The target is a transposase.

Target sequence: MATDRDAERDAITAAMQRLLDGCPTRSTGALTTLQLAAEAGVKRWVLTHKHVDLKEEFTRRKSEANGIPPAFQHLHARAVDAEAAAQALREDNDRLRERVSVYAQVIHELRTELDRRTDNSTQRSPVRSLPASVT

Starting minibinder sequence: SPMINYIVDFLDDLIYALMDEAGASPDEVDLLLPDNEELVAAAEELKEAYMNGDEEEMKRLFKKYFPDLSDKQVEKATRKFKEFMKEFMAQ

Backbone model:
């Protein structure tokens, strides 16, 4: 009746409720994606890649349950964060530029080698000439 | 603790993202990730290394708990973890 996807989503939803109620049955009860997966009996990637919406709902609900006030969290971050964020972004940008450059070079080398091999594989005549050299 | 739980979730997301960039399927990443006890231990030690400002210890811990990461991935992981902790601690 229900598809495997529907049954999987139902298991995750039920497990989420058990964890939020403090009533774990198959996990440590910690409010993490890993423990939600264990409680629901699914692999981690099912939450991170397949049912991302359920992972996001769990994140929202556990943040509400933890009682962390958003406004309080923002006061210090805004006062300190502008200079630190700018520095972090510059560092990220520099690292990303280096990584993109490395990836571009590797892709170029692989593409060049693939083109070389494709050209060689379309030249069948040299292969047939080799049997004549048996002598 | 709620902080460790958030760090564990961050590490999960980070490792999937890094391994996806390297072409690993999600099933392959699941096999490479440490179990819950190791992931919690990694989170605790990484938090302590961050609090001590010890970047080299953070890199060592990433290599220790996630040995399939390349040196460049460890550099990225360390940078992303520092950004996460800075934002988290500022809240």
């Amino acid at each position: 009746m229900a598809t495997d996807r529907d049954a999987e989503r139902d298991a995750i939803t039920a497990a989420m409720q058990r964890l939020l109620d403090g009533c774990p049955t198959r996990s440590t009860g910690a409010l993490t994606t890993l423990q939600l997966a264990a409680e629901a009996g699914v692999k981690r990637w099912v939450l991170t890649h397949k049912h991302v919406d359920l992972k996001e709902e769990f994140t929202r609900r556990k943040s509400e349950a933890n009682g962390i006030p958003p406004a309080f969290q923002h006061l210090h971050a805004r006062a300190v964060d502008a200079e630190a964020a700018a520095q972090a972004l510059r560092e990220d940008n520099d690292r990303l530029r280096e990584r993109v450059s490395v990836y571009a070079q590797v892709i170029h080398e692989l593409r060049t080698e693939l083109d070389r091999r494709t050209d060689n594989s379309t030249q069948r005549s040299p292969v047939r000439s080799l049997p004549a050299s048996v002598t | 603790s709620p902080m460790i739980n958030y760090i564990v979730d961050f590490l999960d997301d980070l490792i999937y993202a890094l391994m996806d960039e390297a072409g690993a399927s999600p099933d392959e990443v699941d096999l490479l990730l440490p179990d819950n006890e190791e992931l919690v231990a990694a989170a605790e030690e990484l938090k302590e290394a961050y609090m001590n400002g010890d970047e080299e210890e953070m890199k060592r811990l990433f290599k220790k708990y996630f040995p399939d990461l390349s040196d460049k991935q460890v550099e990225k992981a360390t940078r992303k973890f520092k950004e996460f902790m800075k934002e988290f601690m500022a809240q």

All structures and binding outcomes described here are computed predictions rather than measurements.

## Round 1: position 30

Is the p.Asp30Val variant predicted to retain, exceed or fall short of the starting design's binding?

Prediction: It falls short. Asp30, in the binder's second helix, rests against target Trp45, and with valine there the binder cannot be placed reliably. Losing the charge or putting a β-branched residue in a helix may be responsible. The starting design stays.

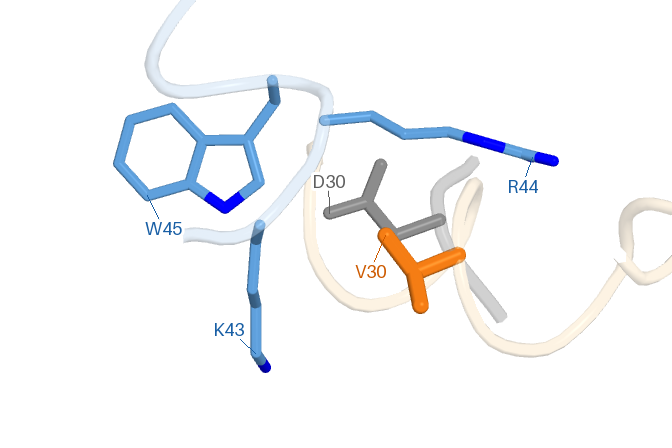
The p.Asp30Val swap, with the old side chain gray, the new one orange, and target Lys43, Arg44 and Trp45 blue. In every panel, a dashed line is a polar contact in that particular model; the text follows the consensus of the predictions, so the two can differ.

## Round 2: position 27

Compared with the starting design, does p.Asp27Glu improve predicted binding?

Prediction: Yes, it improves. In the binder's second helix, Asp27 both touches and hydrogen-bonds to target Trp45. Glu27 keeps the contact without the hydrogen bond, and the binder shifts on the target. The extra methylene may let it settle more comfortably against the indole ring. This swap is carried forward.

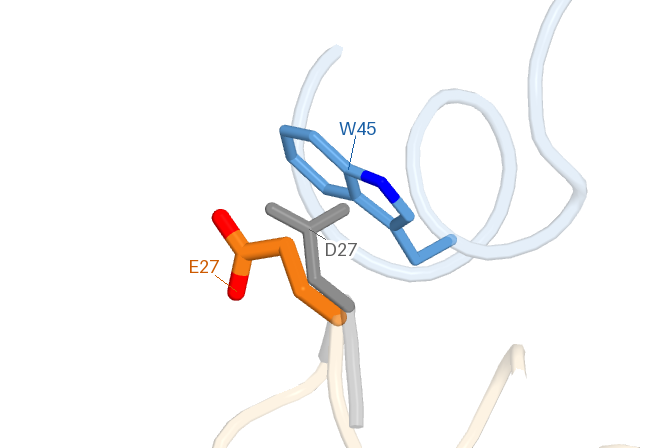
The p.Asp27Glu swap beside target Trp45.

## Round 3: position 12

Is modelled binding worse or better when the best design so far takes p.Asp12Leu?

Prediction: Much better. Asp12, in the binder's first helix, forms a salt bridge with target Arg44, whereas Leu12 lies against target Leu34. The binder moves again: its Ser1 gains a hydrogen bond to target Asp81, and its Pro2 meets target Ala77 and Val80. Binder Val8 leaves target Thr32, and binder Tyr16 and Leu33 leave target Arg44. Pairing the leucines probably buries enough nonpolar surface to help outweigh these losses. The swap is kept alongside p.Asp27Glu.

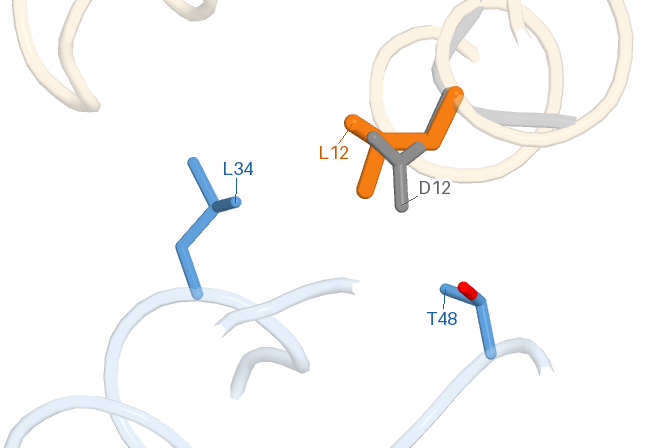
The p.Asp12Leu swap with target Leu34 and Thr48.

## Round 4: position 5

For p.Asn5Phe, in which direction does computed binding change from the best design so far?

Prediction: Sharply downward. Asn5, in the binder's first helix, sits against target Thr32, and the phenylalanine variant has no dependable bound arrangement. A large nonpolar ring probably fits poorly where a compact amide meets the target's loop. Asn5 stays.

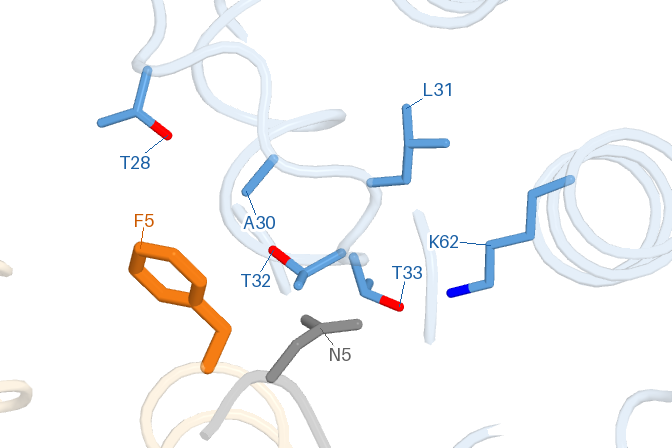
The p.Asn5Phe swap near target Ala30, Leu31, Thr32 and Thr33.

## Round 5: position 32

Is p.Leu32Lys expected to weaken or strengthen the grip of the best design so far?

Prediction: It weakens it greatly. Leu32, in the binder's second helix, has no consistent contact with the target, yet lysine leaves the whole docking uncertain. Interface contacts do not explain this. The leucine may support the binder's own fold, where a charge could be disruptive. The swap is dropped.

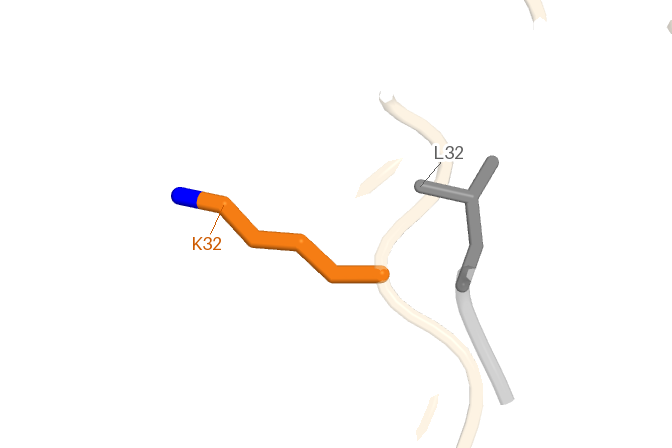
The p.Leu32Lys swap, with no target residue near enough to draw.

## Round 6: position 16

If the best design so far acquires p.Tyr16Ala, which way would predicted binding move?

Prediction: Far downward, most likely. From the binder's first helix, Tyr16 nestles against target Trp45, Thr48 and His49 and hydrogen-bonds to the Trp45 backbone. With alanine, no convincing complex emerges. A methyl group offers neither the ring's broad surface nor its hydroxyl, which suggests that the tyrosine acts as an anchor. Tyr16 is retained.

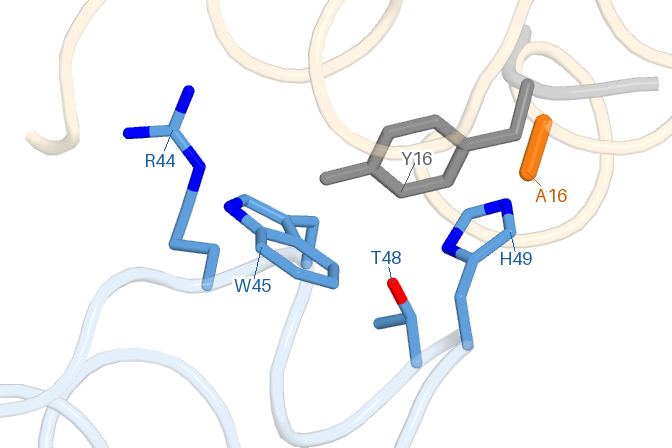
The p.Tyr16Ala swap among target Arg44, Trp45, Thr48 and His49.

## Round 7: position 88

Does p.Phe88Ile retain, exceed or fall short of the modelled binding of the best design so far?

Prediction: It roughly retains it. Phe88, in the binder's fifth helix, leans on target His74 and Arg78. Ile88 still touches His74 and meets Arg78 through a hydrogen bond from the binder's backbone. An aromatic ring thus seems dispensable here, but without a clear gain Phe88 stays.

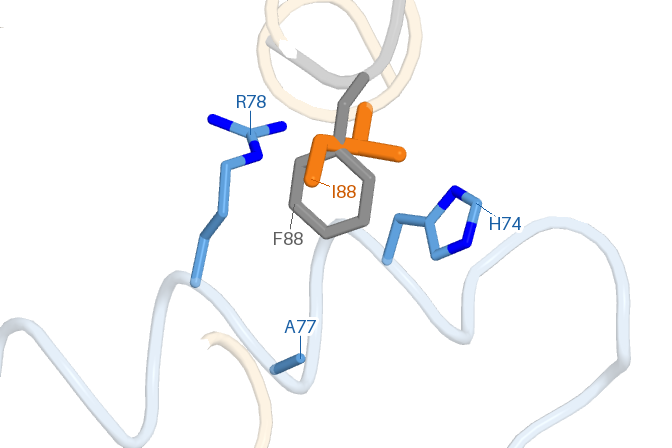
The p.Phe88Ile swap facing target His74, Ala77 and Arg78.

## Round 8: position 88

Compared with the best design so far, does p.Phe88Leu improve computed binding?

Prediction: No, it is about level. Binder Leu88 keeps phenylalanine's contact with target His74 and trades packing against target Arg78 for a backbone hydrogen bond. Binder Leu33 also regains target Arg44. Either branched hydrophobic side chain appears to be an adequate substitute, though the design keeps Phe88.

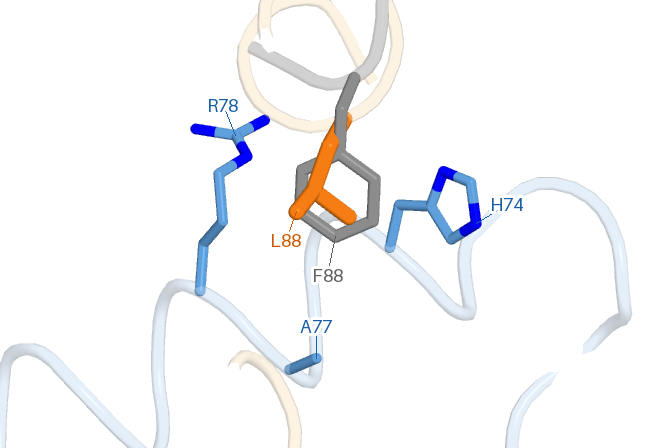
The p.Phe88Leu swap beside target His74, Ala77 and Arg78.

## Round 9: position 8

With p.Val8Trp, is predicted binding worse or better than in the best design so far?

Prediction: Much worse. Val8, in the binder's first helix, makes a nonpolar contact with target Leu34. The tryptophan variant finds no well-defined position on the target. Both residues are hydrophobic, so the indole's bulk is the likelier problem. Val8 remains.

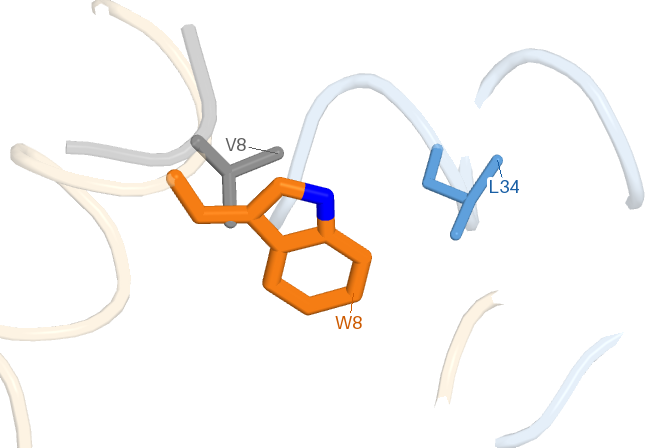
The p.Val8Trp swap next to target Leu34.

## Round 10: position 36

For p.Asn36Tyr, what is the direction of any change in modelled binding from the best design so far?

Prediction: Downward. Asn36, in the binder's third helix, touches target Leu34 and hydrogen-bonds to target Arg44. Tyr36 keeps Leu34 and reaches target Thr28 but loses that bond. Binder Asp9 and Leu12 pick up contacts with Arg44, while binder Val8 leaves Leu34, Asp9 loses a hydrogen bond to target Thr33, and binder Asp30 loses its backbone bond to Arg44. The larger ring seems to rearrange its surroundings at a net cost, and the swap is set aside.

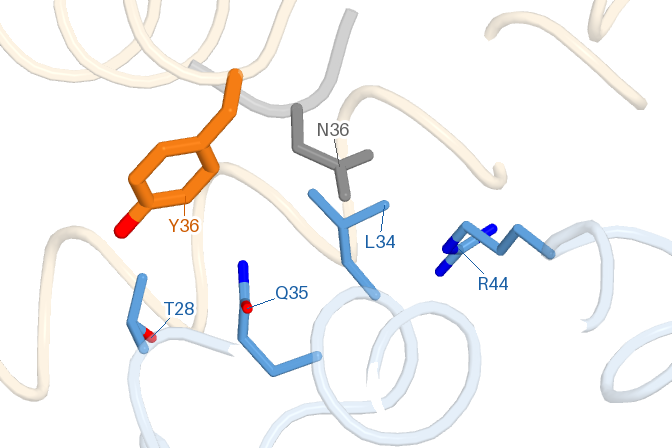
The p.Asn36Tyr swap with target Thr28, Leu34, Gln35 and Arg44.

## Round 11: position 20

Does p.Asp20Glu weaken or strengthen the predicted grip of the best design so far?

Prediction: It strengthens it. Asp20, in the binder's first helix, makes no lasting contact with the target, while Glu20 lies against target His49 and hydrogen-bonds to it. The charge is unchanged, so longer reach is the probable benefit. Target Arg44 also gains packing with binder Leu33 and loses it with binder Asp30. The swap joins p.Asp12Leu/p.Asp27Glu.

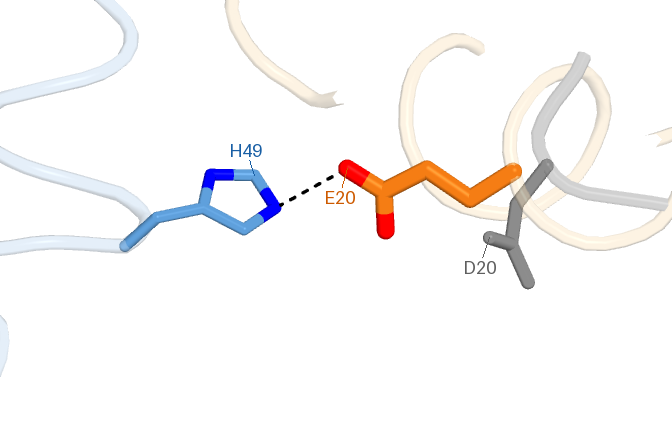
The p.Asp20Glu swap beside target His49.

## Round 12: position 36

Supposing the best design so far acquires p.Asn36Asp, where would computed binding go?

Prediction: Downward, most likely. Binder Asn36 now touches target Leu34 and hydrogen-bonds to its backbone. Asp36 keeps the contact but exchanges the bond for a salt bridge with target Arg44. Since tyrosine also fares worse, a small neutral amide, able to donate and accept hydrogen bonds, appears to suit this spot. Asn36 stays.

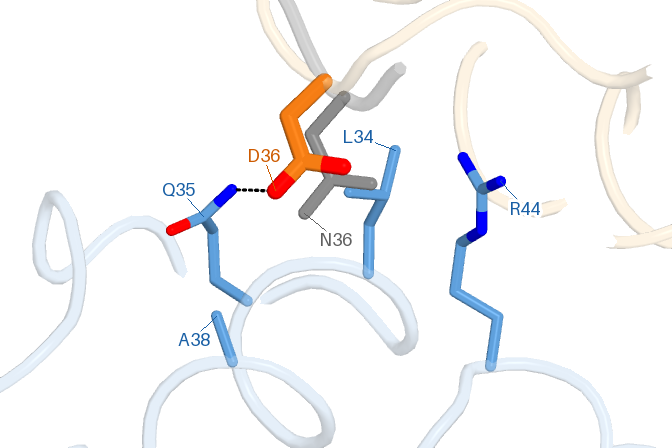
The p.Asn36Asp swap among target Leu34, Gln35, Ala38 and Arg44.

## Round 13: position 6

Is p.Tyr6Phe expected to match, exceed or fall short of the binding of the best design so far?

Prediction: It falls far short. Tyr6, in the binder's first helix, rests on target His74 and Ala77, and phenylalanine leaves the binder's placement in doubt. Only a hydroxyl is removed, and it has no modelled hydrogen bond to the target in this design, so the contacts do not explain the drop. Tyr6 is kept.

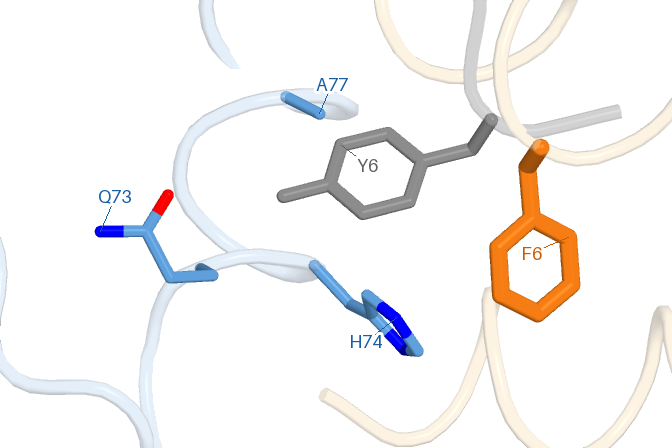
The p.Tyr6Phe swap near target Gln73, His74 and Ala77.

## Round 14: position 27

Set against the best design so far, does p.Glu27Tyr improve predicted binding?

Prediction: No, it declines steeply. Binder Tyr27 touches target Trp45, as Glu27 does, but contacts disappear elsewhere. Binder Asp9 loses its salt bridge to target Lys62, binder Leu33 parts from target Arg44, and binder Phe88 loses its backbone hydrogen bond to target Arg78. The bulky ring may disturb how the wider interface sits. Glu27 remains.

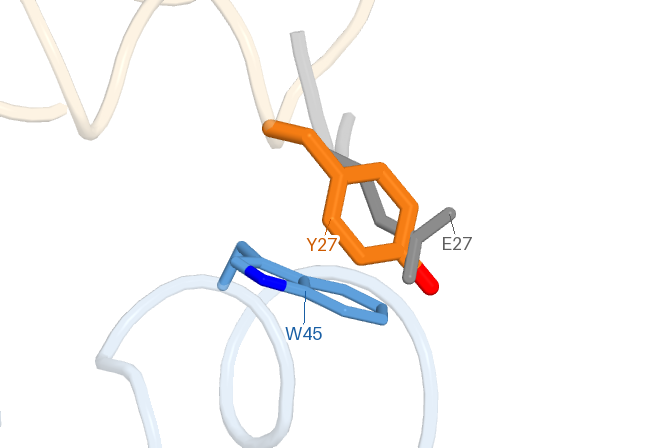
The p.Glu27Tyr swap next to target Trp45.

## Round 15: position 88

Is computed binding worse or better when p.Phe88Tyr enters the best design so far?

Prediction: Far worse. Binder Phe88 contacts target His74 and Arg78, and its backbone now hydrogen-bonds to Arg78. Tyrosine yields no trustworthy bound structure. Given that isoleucine and leucine are tolerated, the added hydroxyl may be too polar or extend too far for this site. The swap is discarded.

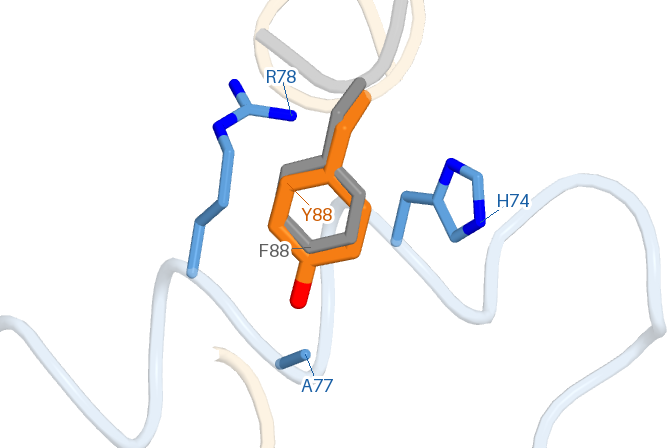
The p.Phe88Tyr swap with target His74, Ala77 and Arg78.

## Round 16: position 6

For p.Tyr6Ile, which way, if any, does predicted binding change from the best design so far?

Prediction: No appreciable change. Binder Ile6 keeps tyrosine's contact with target His74 and gives up the one with target Ala77. Neither the ring nor the hydroxyl therefore seems essential, which leaves the phenylalanine result unexplained. The design keeps Tyr6.

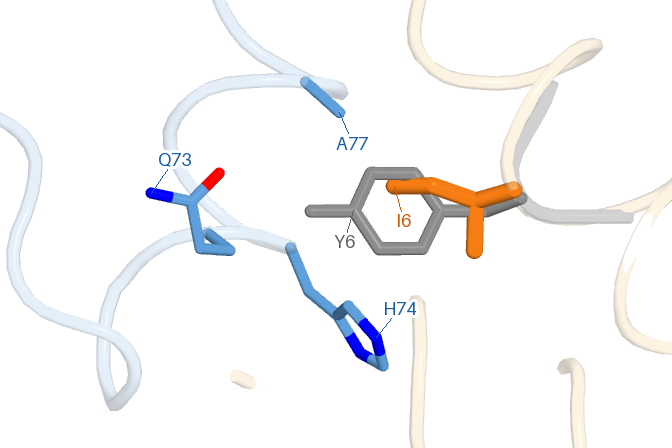
The p.Tyr6Ile swap facing target Gln73, His74 and Ala77.

## Round 17: position 5

Does p.Asn5Glu loosen or tighten the modelled grip of the best design so far?

Prediction: It loosens it considerably. Binder Glu5 keeps asparagine's contact with target Thr32 and adds target Ala30. Binder Asp9 slips off Thr32 to lean on target Thr33 and bond to the target's Leu34 backbone, and binder Tyr6 gains target Gln73. Meanwhile, binder Met3 and Val8 lose target Arg78 and Leu34, respectively. Together with phenylalanine at this position, this suggests that larger side chains fit poorly even when they add contacts. Asn5 stays.

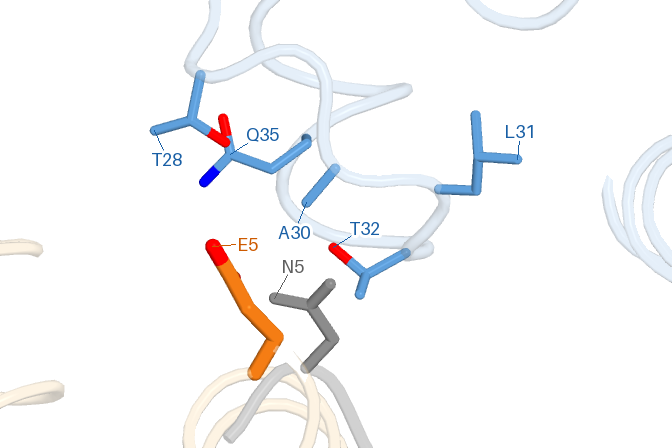
The p.Asn5Glu swap near target Thr28, Ala30, Leu31, Thr32 and Gln35.

## Round 18: position 9

Were the best design so far to acquire p.Asp9Trp, which way would predicted binding move?

Prediction: Steeply downward, most likely. Asp9, in the binder's first helix, touches target Thr32, hydrogen-bonds to the backbone and side chain of target Thr33, and forms a salt bridge with target Lys62. The tryptophan variant cannot be docked with any certainty. A large uncharged ring presumably both dismantles this polar network and crowds the site. Asp9 is retained.

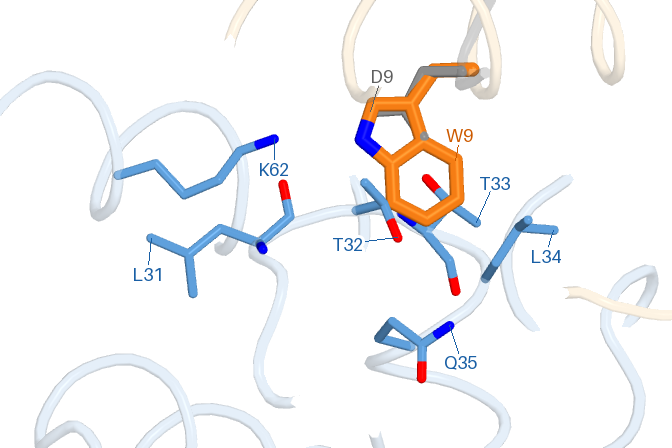
The p.Asp9Trp swap among target Thr32, Thr33, Leu34 and Lys62.

## What the predictions favor

The best design overall is p.Asp12Leu/p.Asp20Glu/p.Asp27Glu. It is predicted to bind far better than the starting design, and its interface is modelled with confidence.

Final sequence: SPMINYIVDFLLDLIYALMEEAGASPEEVDLLLPDNEELVAAAEELKEAYMNGDEEEMKRLFKKYFPDLSDKQVEKATRKFKEFMKEFMAQ

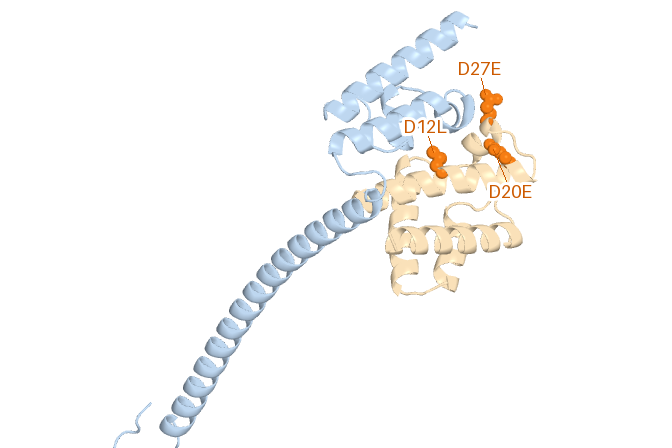
The whole final complex, with the target pale blue, the binder pale orange and the side chains that differ from the start as orange spheres.

The predictions favor a binder whose first helix carries much of the interface. Its acidic Asp9 and Asp13 pair with target Lys62 and Lys55, while its moderately sized hydrophobic Val8 and Leu12 cover target Leu34. Further along, binder Tyr16 supplies a ring and a hydrogen bond to the patch formed by target Trp45, Thr48 and His49. Glutamate is preferred to aspartate at binder positions 20 and 27, beside target His49 and Trp45, respectively.

They also favor keeping the binder's compact asparagines at positions 5 and 36, its Asp30, which ends up in a salt bridge with target Arg44, and its Leu32, possibly for the fold. Opposite target His74, binder position 88 accepts phenylalanine, leucine or isoleucine, and position 6 accepts tyrosine or isoleucine.

The binder swaps they disfavor are large aromatics at positions 5, 8, 9, 27 and 36, an acid at 5 or 36, alanine at 16, valine at 30 and lysine at 32. Even a single hydroxyl deserves caution, since removing it from Tyr6 or adding it to Phe88 sharply lowers predicted binding.